The starting design is an antibody Fv that sits against a largely helical, acidic surface of its target, a DUF7674 domain-containing protein. All structures and binding effects described here are model predictions, not experimental findings.

Target: MEFLGYGAQDFMYTEKMETFSQFTTNAIKRFDERTVKAHFEYMSNKLKQASKVEAEYIDVYYVESLMWDIKDKKAKQWGWSLLPNNLRALYREMWGDSDF

Starting design: VH: EVKLHQSGAELVNPGASVKISCKAPGYNVRLGLVEWVKQRPGHGLEWIGEIFTKTGVTNYNEKFKDKATFTADTSSNTAYMQLSSLTSDDSAVYYCAKLRFGYWGQGTTVTVSS VL: DIELTQSPSSMYASLGERVTITCKASQDVSGFLNWFQQKPGKSPKTLIYHASKLMDGVPSRFSGSGSGQDYSLIISSLEFEDMGIYYCLQRYGLPKTFGGGTKLELK

Structure prediction before any mutation:
């Protein structure tokens, strides 16, 4: 699964992560389980192999941006339930889990 | 709603240094990437730079690389900006922001006495 | 540096009017553009994130649109509380840069 075909510049790479997070968030809003699981598996695997800097980029550009604009609590709780353990740990560290 | 809290106003002498803090609310909300901005009347807003608070990696606007220094303390969930060798041109309101300018701090006024 | 040009620099409008403020970037910023409002003596408040996403708690009369180099902030029916200065900000290129602002005053 590739980032949207954007160029390879460092700033563009982090922008692609934020854009990808928004695509995942939109899939959560429409309860698209297959897409959400595929996106989460991809990013979970990238996190497992990430350097310290790459892991912070995933944390800030992917995880921090994930679901931040979801107002529907049912959709947000559903998205939370699908998070792989390593991404969920980052999400909990960033935002807490009091809403879940 | 995320609300960043900045340290209070500073009145300082020319040539001195000042350190401004930026803190996320509560111990469960981490800062992440923090942006720093300068606003002077008549000069608009200027991006000073940013810090990835977990690793300490920084990006500075070249204009400010010899003026500003960013640090972060993960144990207190606080980011800092130090301004050195202050002149009257450094008198401004300074803001921190997170989530790529989604949320802003309340601002810190720095006044360099003449 | 990516230059952002806002138009108009200032304007007067009546309550209930539709207000449009534009921001033109010197190069493509691919939707990585925010709009924020600042009232005298107050900190900025982000209204629109990533070109068109309305921040939580912002009235629905605000909207954002645009792509590439050309972006707009629209207030569908002006209210008294909407007076202030409006800025665009691009976060696509480094350094990140701001528009010069649009001062919105009651007619």
């Amino acid at each position: 699964m590739e980032f949207l075909g954007y160029g390879a510049q460092d700033f563009m790479y982090t922008e692609k992560m934020e854009t990808f997070s928004q695509f995942t968030t939109n899939a959560i809003k429409r309860f698209d389980e297959r897409t959400v699981k595929a996106h989460f598996e991809y990013m979970s695997n990238k996190l497992k192999q990430a350097s310290k800097v790459e892991a912070e980029y995933i944390d800030v550009y992917y995880v921090e941006s994930l679901m931040w604009d979801i107002k529907d609590k049912k959709a947000k709780q559903w998205g939370w339930s699908l998070l792989p353990n390593n991404l969920r740990a980052l999400y909990r560290e960033m935002w807490g889990d009091s809403d879940f | 709603e995320v609300k960043l809290h900045q340290s209070g106003a500073e009145l300082v002498n020319p040539g001195a240094s000042v350190k401004i803090s930026c803190k996320a609310p509560g111990y469960n909300v981490r800062l992440g990437l923090v942006e720093w901005v300068k606003q002077r009347p008549g000069h608009g807003l200027e991006w000073i730079g940013e810090i990835f608070t977990k690793t300490g990696v920084t990006n500075y606007n070249e204009k400010f690389k010899d003026k500003a220094t960013f640090t972060a303390d993960t144990s207190s969930n606080t980011a800092y900006m130090q301004l050195s060798s202050l002149t009257s041109d450094d008198s401004a309101v300074y803001y921190c922001a997170k989530l790529r300018f989604g949320y802003w701090g309340q601002g810190t006024t720095v006044t360099v006495s003449s | 540096d990516i230059e952002l040009t806002q138009s108009p620099s200032s304007m007067y409008a009546s309550l209930g009017e539709r207000v449009t403020i534009t921001c033109k970037a010197s190069q493509d910023v691919s939707g990585f553009l925010n709009w924020f409002q600042q009232k005298p003596g107050k900190s900025p408040k982000t209204l629109i994130y990533h070109a068109s996403k309305l921040m939580d708690g912002v009235p629905s009369r605000f909207s954002g649109s645009g792509s590439g180099q050309d972006y707009s902030l629209i207030i569908s029916s002006l209210e008294f509380e909407d007076m202030g200065i409006y800025y665009c900000l691009q976060r696509y290129g480094l350094p990140k840069t701001f528009g010069g602002g649009t001062k919105l005053e009651l007619k």

Numbering runs sequentially along each chain. In CDR-H3, heavy-chain R100 forms salt bridges with target E18 and E64, while heavy-chain L99 rests against target E64 and W68. CDR-H2 covers the area around target E56, and heavy-chain R30 in CDR-H1 pairs with target D59. The light chain meets target E15, E18 and W68. Each mutant is compared with its parent, the best design up to that point.

The first mutation is Y to F at position 49 in the light-chain framework, where the tyrosine hydrogen-bonds to target E18 and lies against target W68. This mutant is predicted to bind more tightly and becomes the parent. The phenylalanine only grazes E18, so the contacts do not explain the gain.

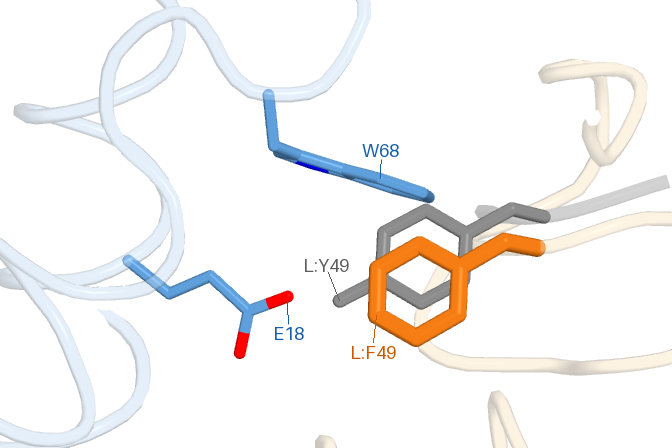
Light-chain Y to F at position 49, with the old side chain gray, the new one orange, and target E18 and W68 blue. Throughout, dashed lines are the polar contacts of just the one model drawn; the text goes by what most predictions agree on, which may be fewer bonds.

Light-chain K53 in CDR-L2 forms a salt bridge with target D69. Changing K to Y at position 53 is disfavored by the calculation, and the lysine stays. The tyrosine merely brushes target Q22 and D69, and heavy-chain R100 loses its bridge to target E64. The missing charge pairs probably account for the cost.

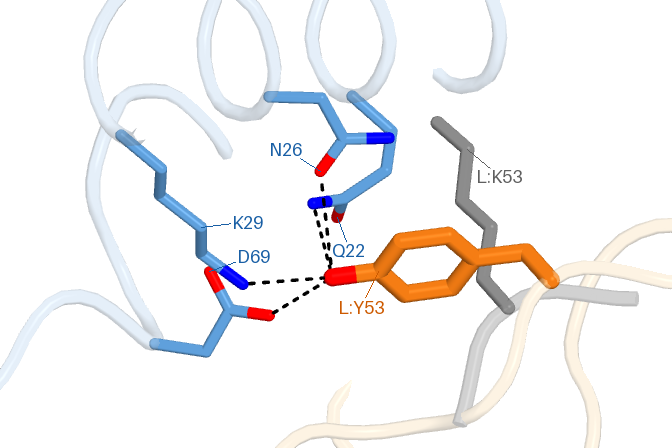
Light-chain K to Y at position 53 near target Q22, N26, K29 and D69, with the old binder overlaid on the new pose.

In CDR-H2, heavy-chain T to V at position 55 replaces a residue that contacts target K52, V53 and E56 and hydrogen-bonds to E56 through both side chain and backbone. The mutation is predicted to be helpful and is kept. Valine retains the backbone bond and the contacts with K52 and V53, whose nonpolar parts may suit a methyl better than a hydroxyl. Elsewhere, heavy-chain L99 gains contact with target M94, while light-chain K53 loses its salt bridge.

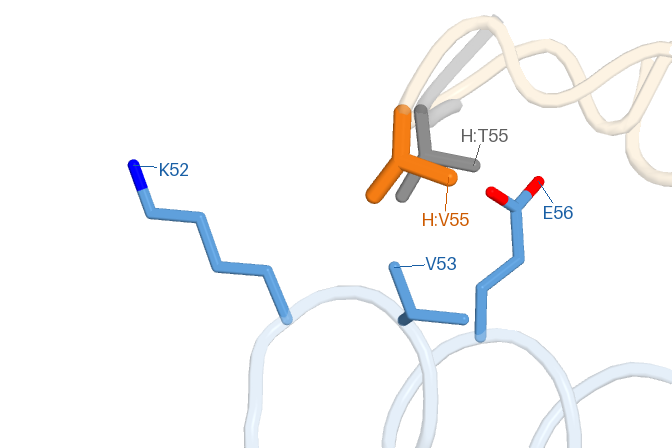
Heavy-chain T to V at position 55, beside target K52, V53 and E56.

Light-chain R91 in CDR-L3 makes a salt bridge with target E18. With R to G at position 91, the design is predicted to bind much more weakly, so the parent stands. Glycine makes no lasting target contact, and several heavy-chain contacts rearrange. Losing the charge pair is the likely cause, perhaps compounded by a more flexible loop.

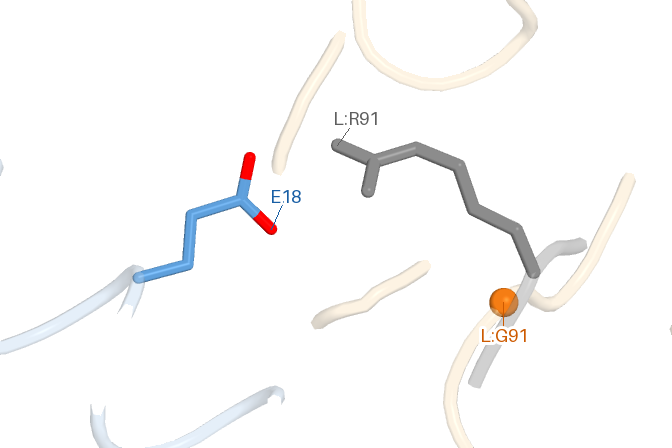
Light-chain R to G at position 91, facing target E18.

Heavy-chain R to Y at position 100 alters the residue that bridges target E18 and E64, lies against Y61 and hydrogen-bonds to S65. The calculation strongly disfavors it, and the arginine is retained. Tyrosine touches target E18 and S65 and hydrogen-bonds to Q22, but neighboring heavy-chain L99 loses its packing. A neutral ring apparently cannot stand in for a positive charge between two carboxylates.

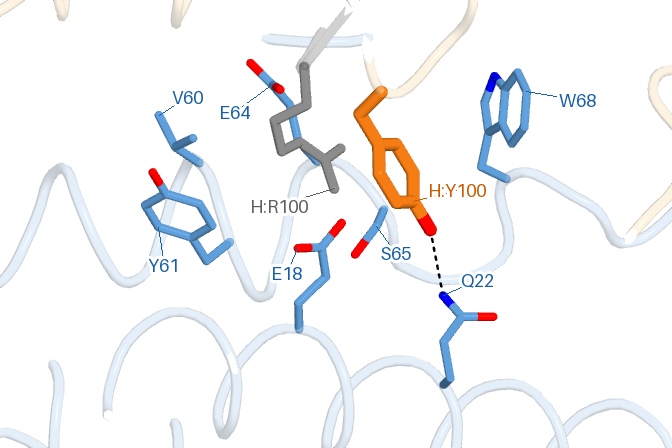
Heavy-chain R to Y at position 100, among target E18, Q22, Y61, E64 and S65.

In CDR-H1, heavy-chain N28 rests against target G96. The mutant with N to R at position 28 is less likely to bind, by the model, and is set aside. The arginine skims target residues E93 through S98 without forming a salt bridge. A long, charged side chain may be a burden when it finds no partner.

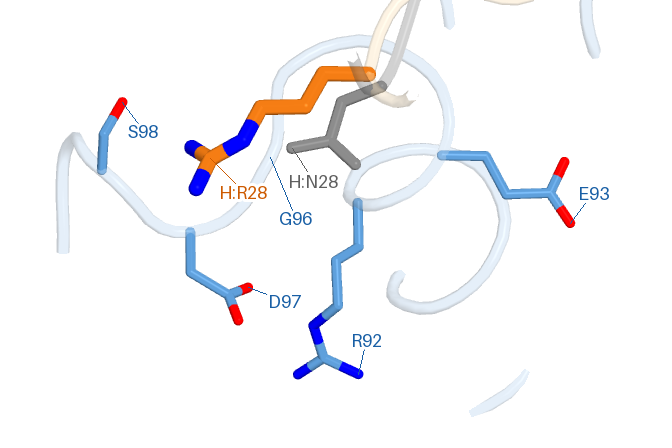
Heavy-chain N to R at position 28, near target R92, E93, G96, D97 and S98.

Heavy-chain Y to F at position 103 removes a hydroxyl from a CDR-H3 residue that only brushes target W68. This is predicted to be very harmful and is not kept. The phenylalanine has no persistent target contact, and among other shifts, heavy-chain L99 comes away from target E64 and M94. Direct contacts do not explain so large a loss; the hydroxyl may help hold the loop's shape.

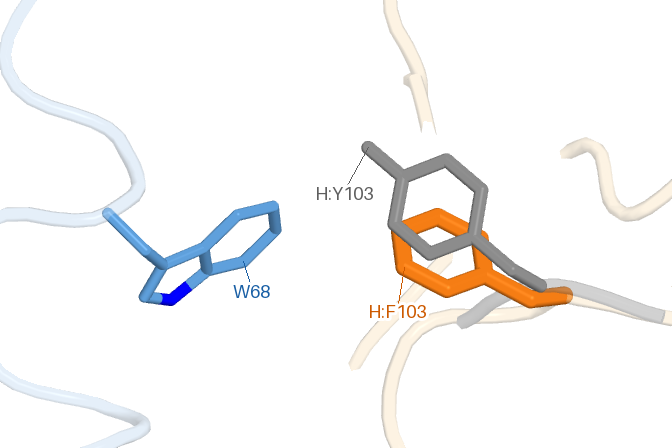
Heavy-chain Y to F at position 103, with target W68.

The ring of light-chain F32 in CDR-L1 lies against target E15 and E18. Changing F to R at position 32 gives a mutant predicted to bind more weakly, so the ring stays. Arginine does form a salt bridge with target E18 and a hydrogen bond to T19, but the ring's packing is gone and heavy-chain contacts shift. Packing seems to be worth more here than another charge partner for E18.

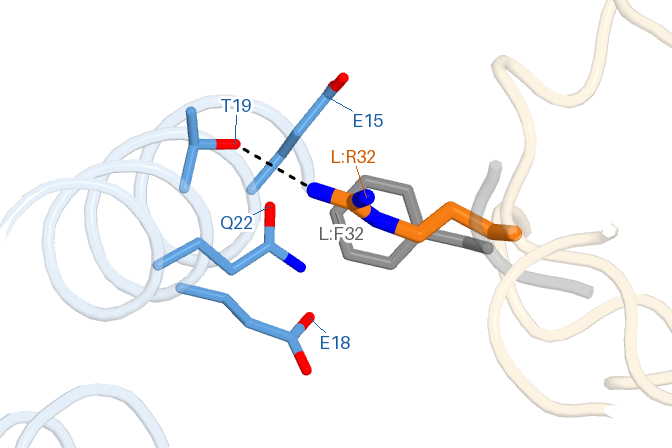
Light-chain F to R at position 32, beside target E15, E18, T19 and Q22.

In the current parent, heavy-chain K98 in CDR-H3 makes only glancing contact with target M94. The mutation K to T at position 98 is predicted to be harmless, but brings no gain and is not adopted. Threonine has no steady contact, and heavy-chain L99 loses touch with M94. The lysine probably contributes little in this pose.

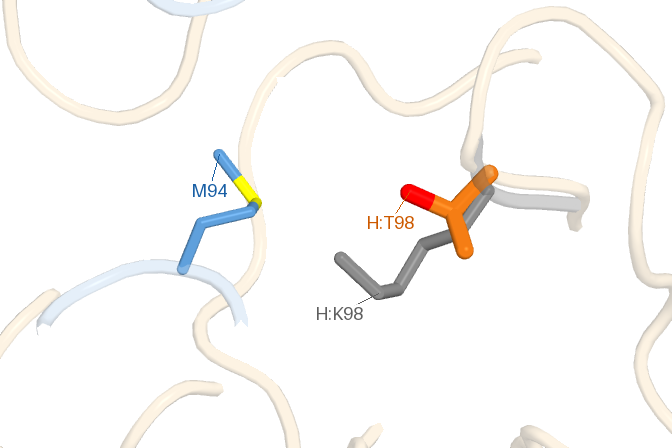
Heavy-chain K to T at position 98, near target M94.

Heavy-chain F to L at position 52 shrinks a CDR-H2 side chain that nestles against target E56, Y57, V60 and Y61. The calculation disfavors the change, and the parent remains. Leucine keeps the other contacts but no longer reaches Y61, and heavy-chain K54 loses a salt bridge with target D59. Although heavy-chain L33 picks up Y61, the aromatic ring likely fills this patch better.

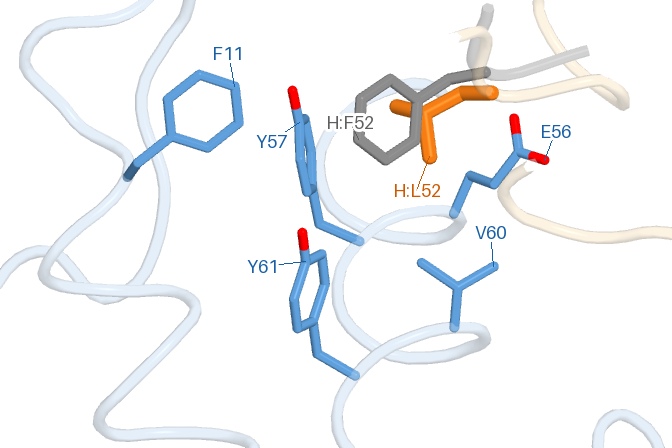
Heavy-chain F to L at position 52, with target F11, E56, Y57, V60 and Y61.

Heavy-chain N to Y at position 28 returns to the asparagine resting on target G96. Predicted binding is about the same, and the asparagine stays. Tyrosine rests on the same glycine, so its extra bulk appears to find nothing new.

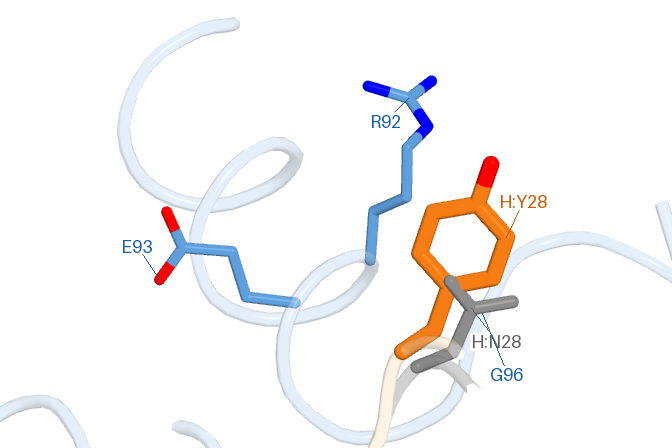
Heavy-chain N to Y at position 28, near target R92, E93 and G96.

Heavy-chain N59 in CDR-H2 has no stable contact with the target. With N to D at position 59, the design is less likely to bind, by the model, and the mutation is dropped. Aspartate makes no stable contact either, leaving the loss unexplained by contacts. Longer-range repulsion from the acidic target is one possibility.

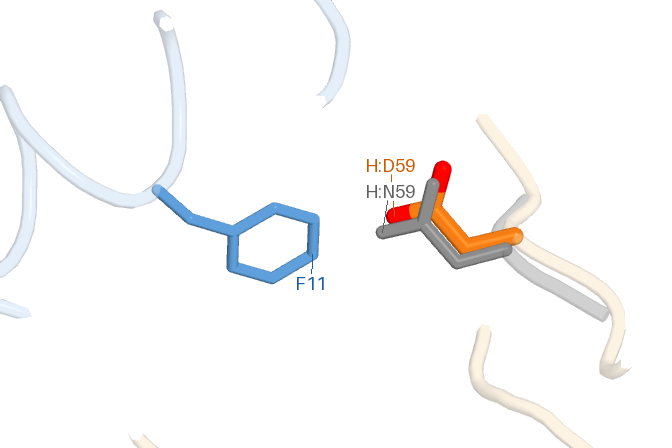
Heavy-chain N to D at position 59, with target F11.

In CDR-L3, light-chain Y to R at position 92 replaces a ring that leans on target E15. This mutant is predicted to bind more tightly and takes over as the parent. Arginine keeps that contact, adds a salt bridge to E15 and reaches target F11. The benefit plausibly comes from adding a complementary charge without giving up packing.

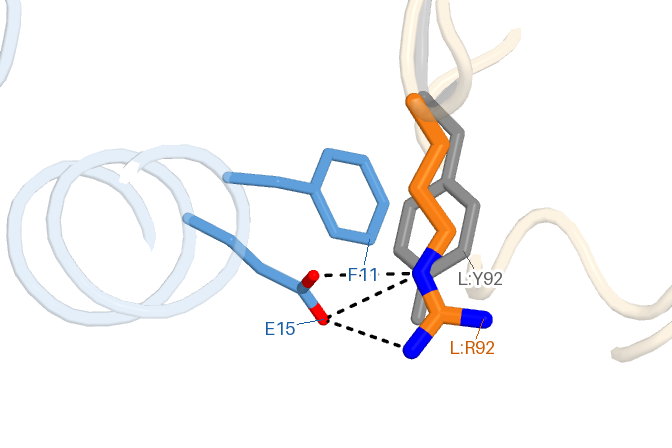
Light-chain Y to R at position 92, beside target F11 and E15.

In this parent, heavy-chain N28 just grazes target M94. Changing N to T at position 28 makes little difference to the calculation and is not carried forward. Threonine makes only faint contacts along target R92 through G96, consistent with a peripheral site that tolerates neutral side chains.

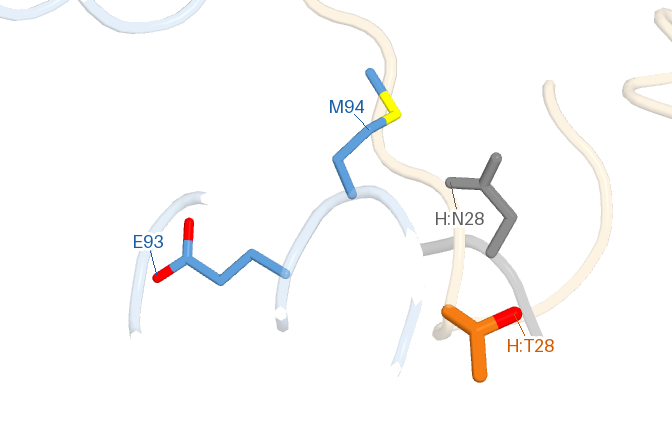
Heavy-chain N to T at position 28, near target E93 and M94.

Light-chain H50 in CDR-L2 sits against target Q22. The mutant with H to Y at position 50 is about as likely to bind as the parent, by the model, so histidine remains. Tyrosine also sits against Q22, while heavy-chain V57 gains contact with target V53. Either ring seems to serve.

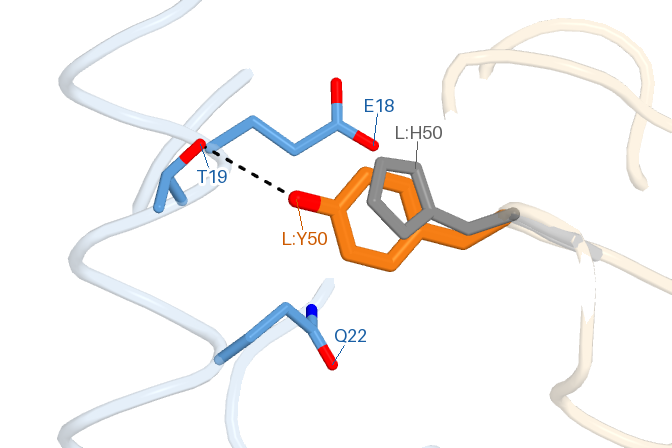
Light-chain H to Y at position 50, with target E18, T19 and Q22.

Heavy-chain L to F at position 99 enlarges a CDR-H3 residue that contacts target E64, M94 and W95. The mutation is favored by the calculation and is kept. Phenylalanine holds on to target E64 and W95 and trades M94 for S65 and W68. The broader ring probably fits the space between the two tryptophans better.

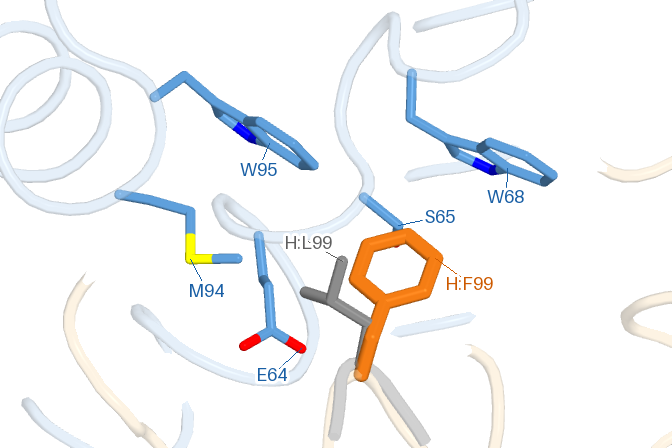
Heavy-chain L to F at position 99, among target E64, S65, W68, M94 and W95.

This mutant is the best design overall and is predicted to bind much more tightly than the start, with a confidently modelled interface. It carries light-chain Y to F at position 49 and Y to R at position 92, together with heavy-chain T to V at position 55 and L to F at position 99.

Final design: VH: EVKLHQSGAELVNPGASVKISCKAPGYNVRLGLVEWVKQRPGHGLEWIGEIFTKVGVTNYNEKFKDKATFTADTSSNTAYMQLSSLTSDDSAVYYCAKFRFGYWGQGTTVTVSS VL: DIELTQSPSSMYASLGERVTITCKASQDVSGFLNWFQQKPGKSPKTLIFHASKLMDGVPSRFSGSGSGQDYSLIISSLEFEDMGIYYCLQRRGLPKTFGGGTKLELK

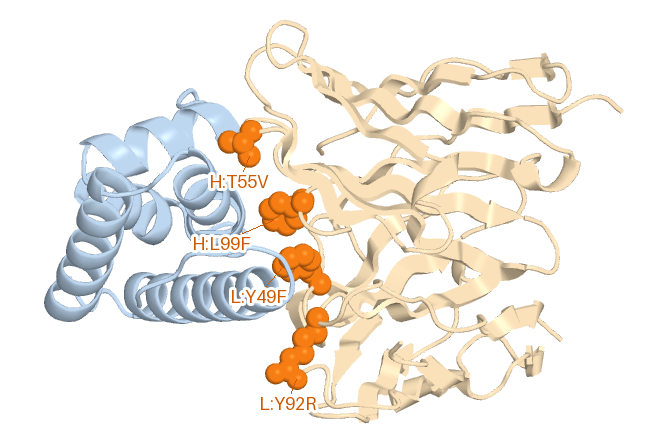
The final complex, with the target pale blue, the binder pale orange and the side chains that differ from the start as orange spheres.

Against this target, the predictions favor well-placed positive charges: heavy-chain R100 between target E18 and E64, light-chain R91 at target E18, light-chain R92 at target E15, and light-chain K53 at target D69. They also favor aromatic packing, with heavy-chain F52 against target Y57 and Y61, heavy-chain F99 against target W68 and W95, and light-chain F32 across target E15 and E18. At heavy-chain position 55 and light-chain position 49, nonpolar V and F are preferred to their hydroxyl-bearing counterparts.

The predictions argue against removing those charges, shrinking heavy-chain F52, or trading light-chain F32 for arginine simply because acids lie nearby. They also disfavor arginine at heavy-chain position 28, aspartate at heavy-chain position 59, and loss of the hydroxyl on heavy-chain Y103, even though these sites make little or no contact with the target.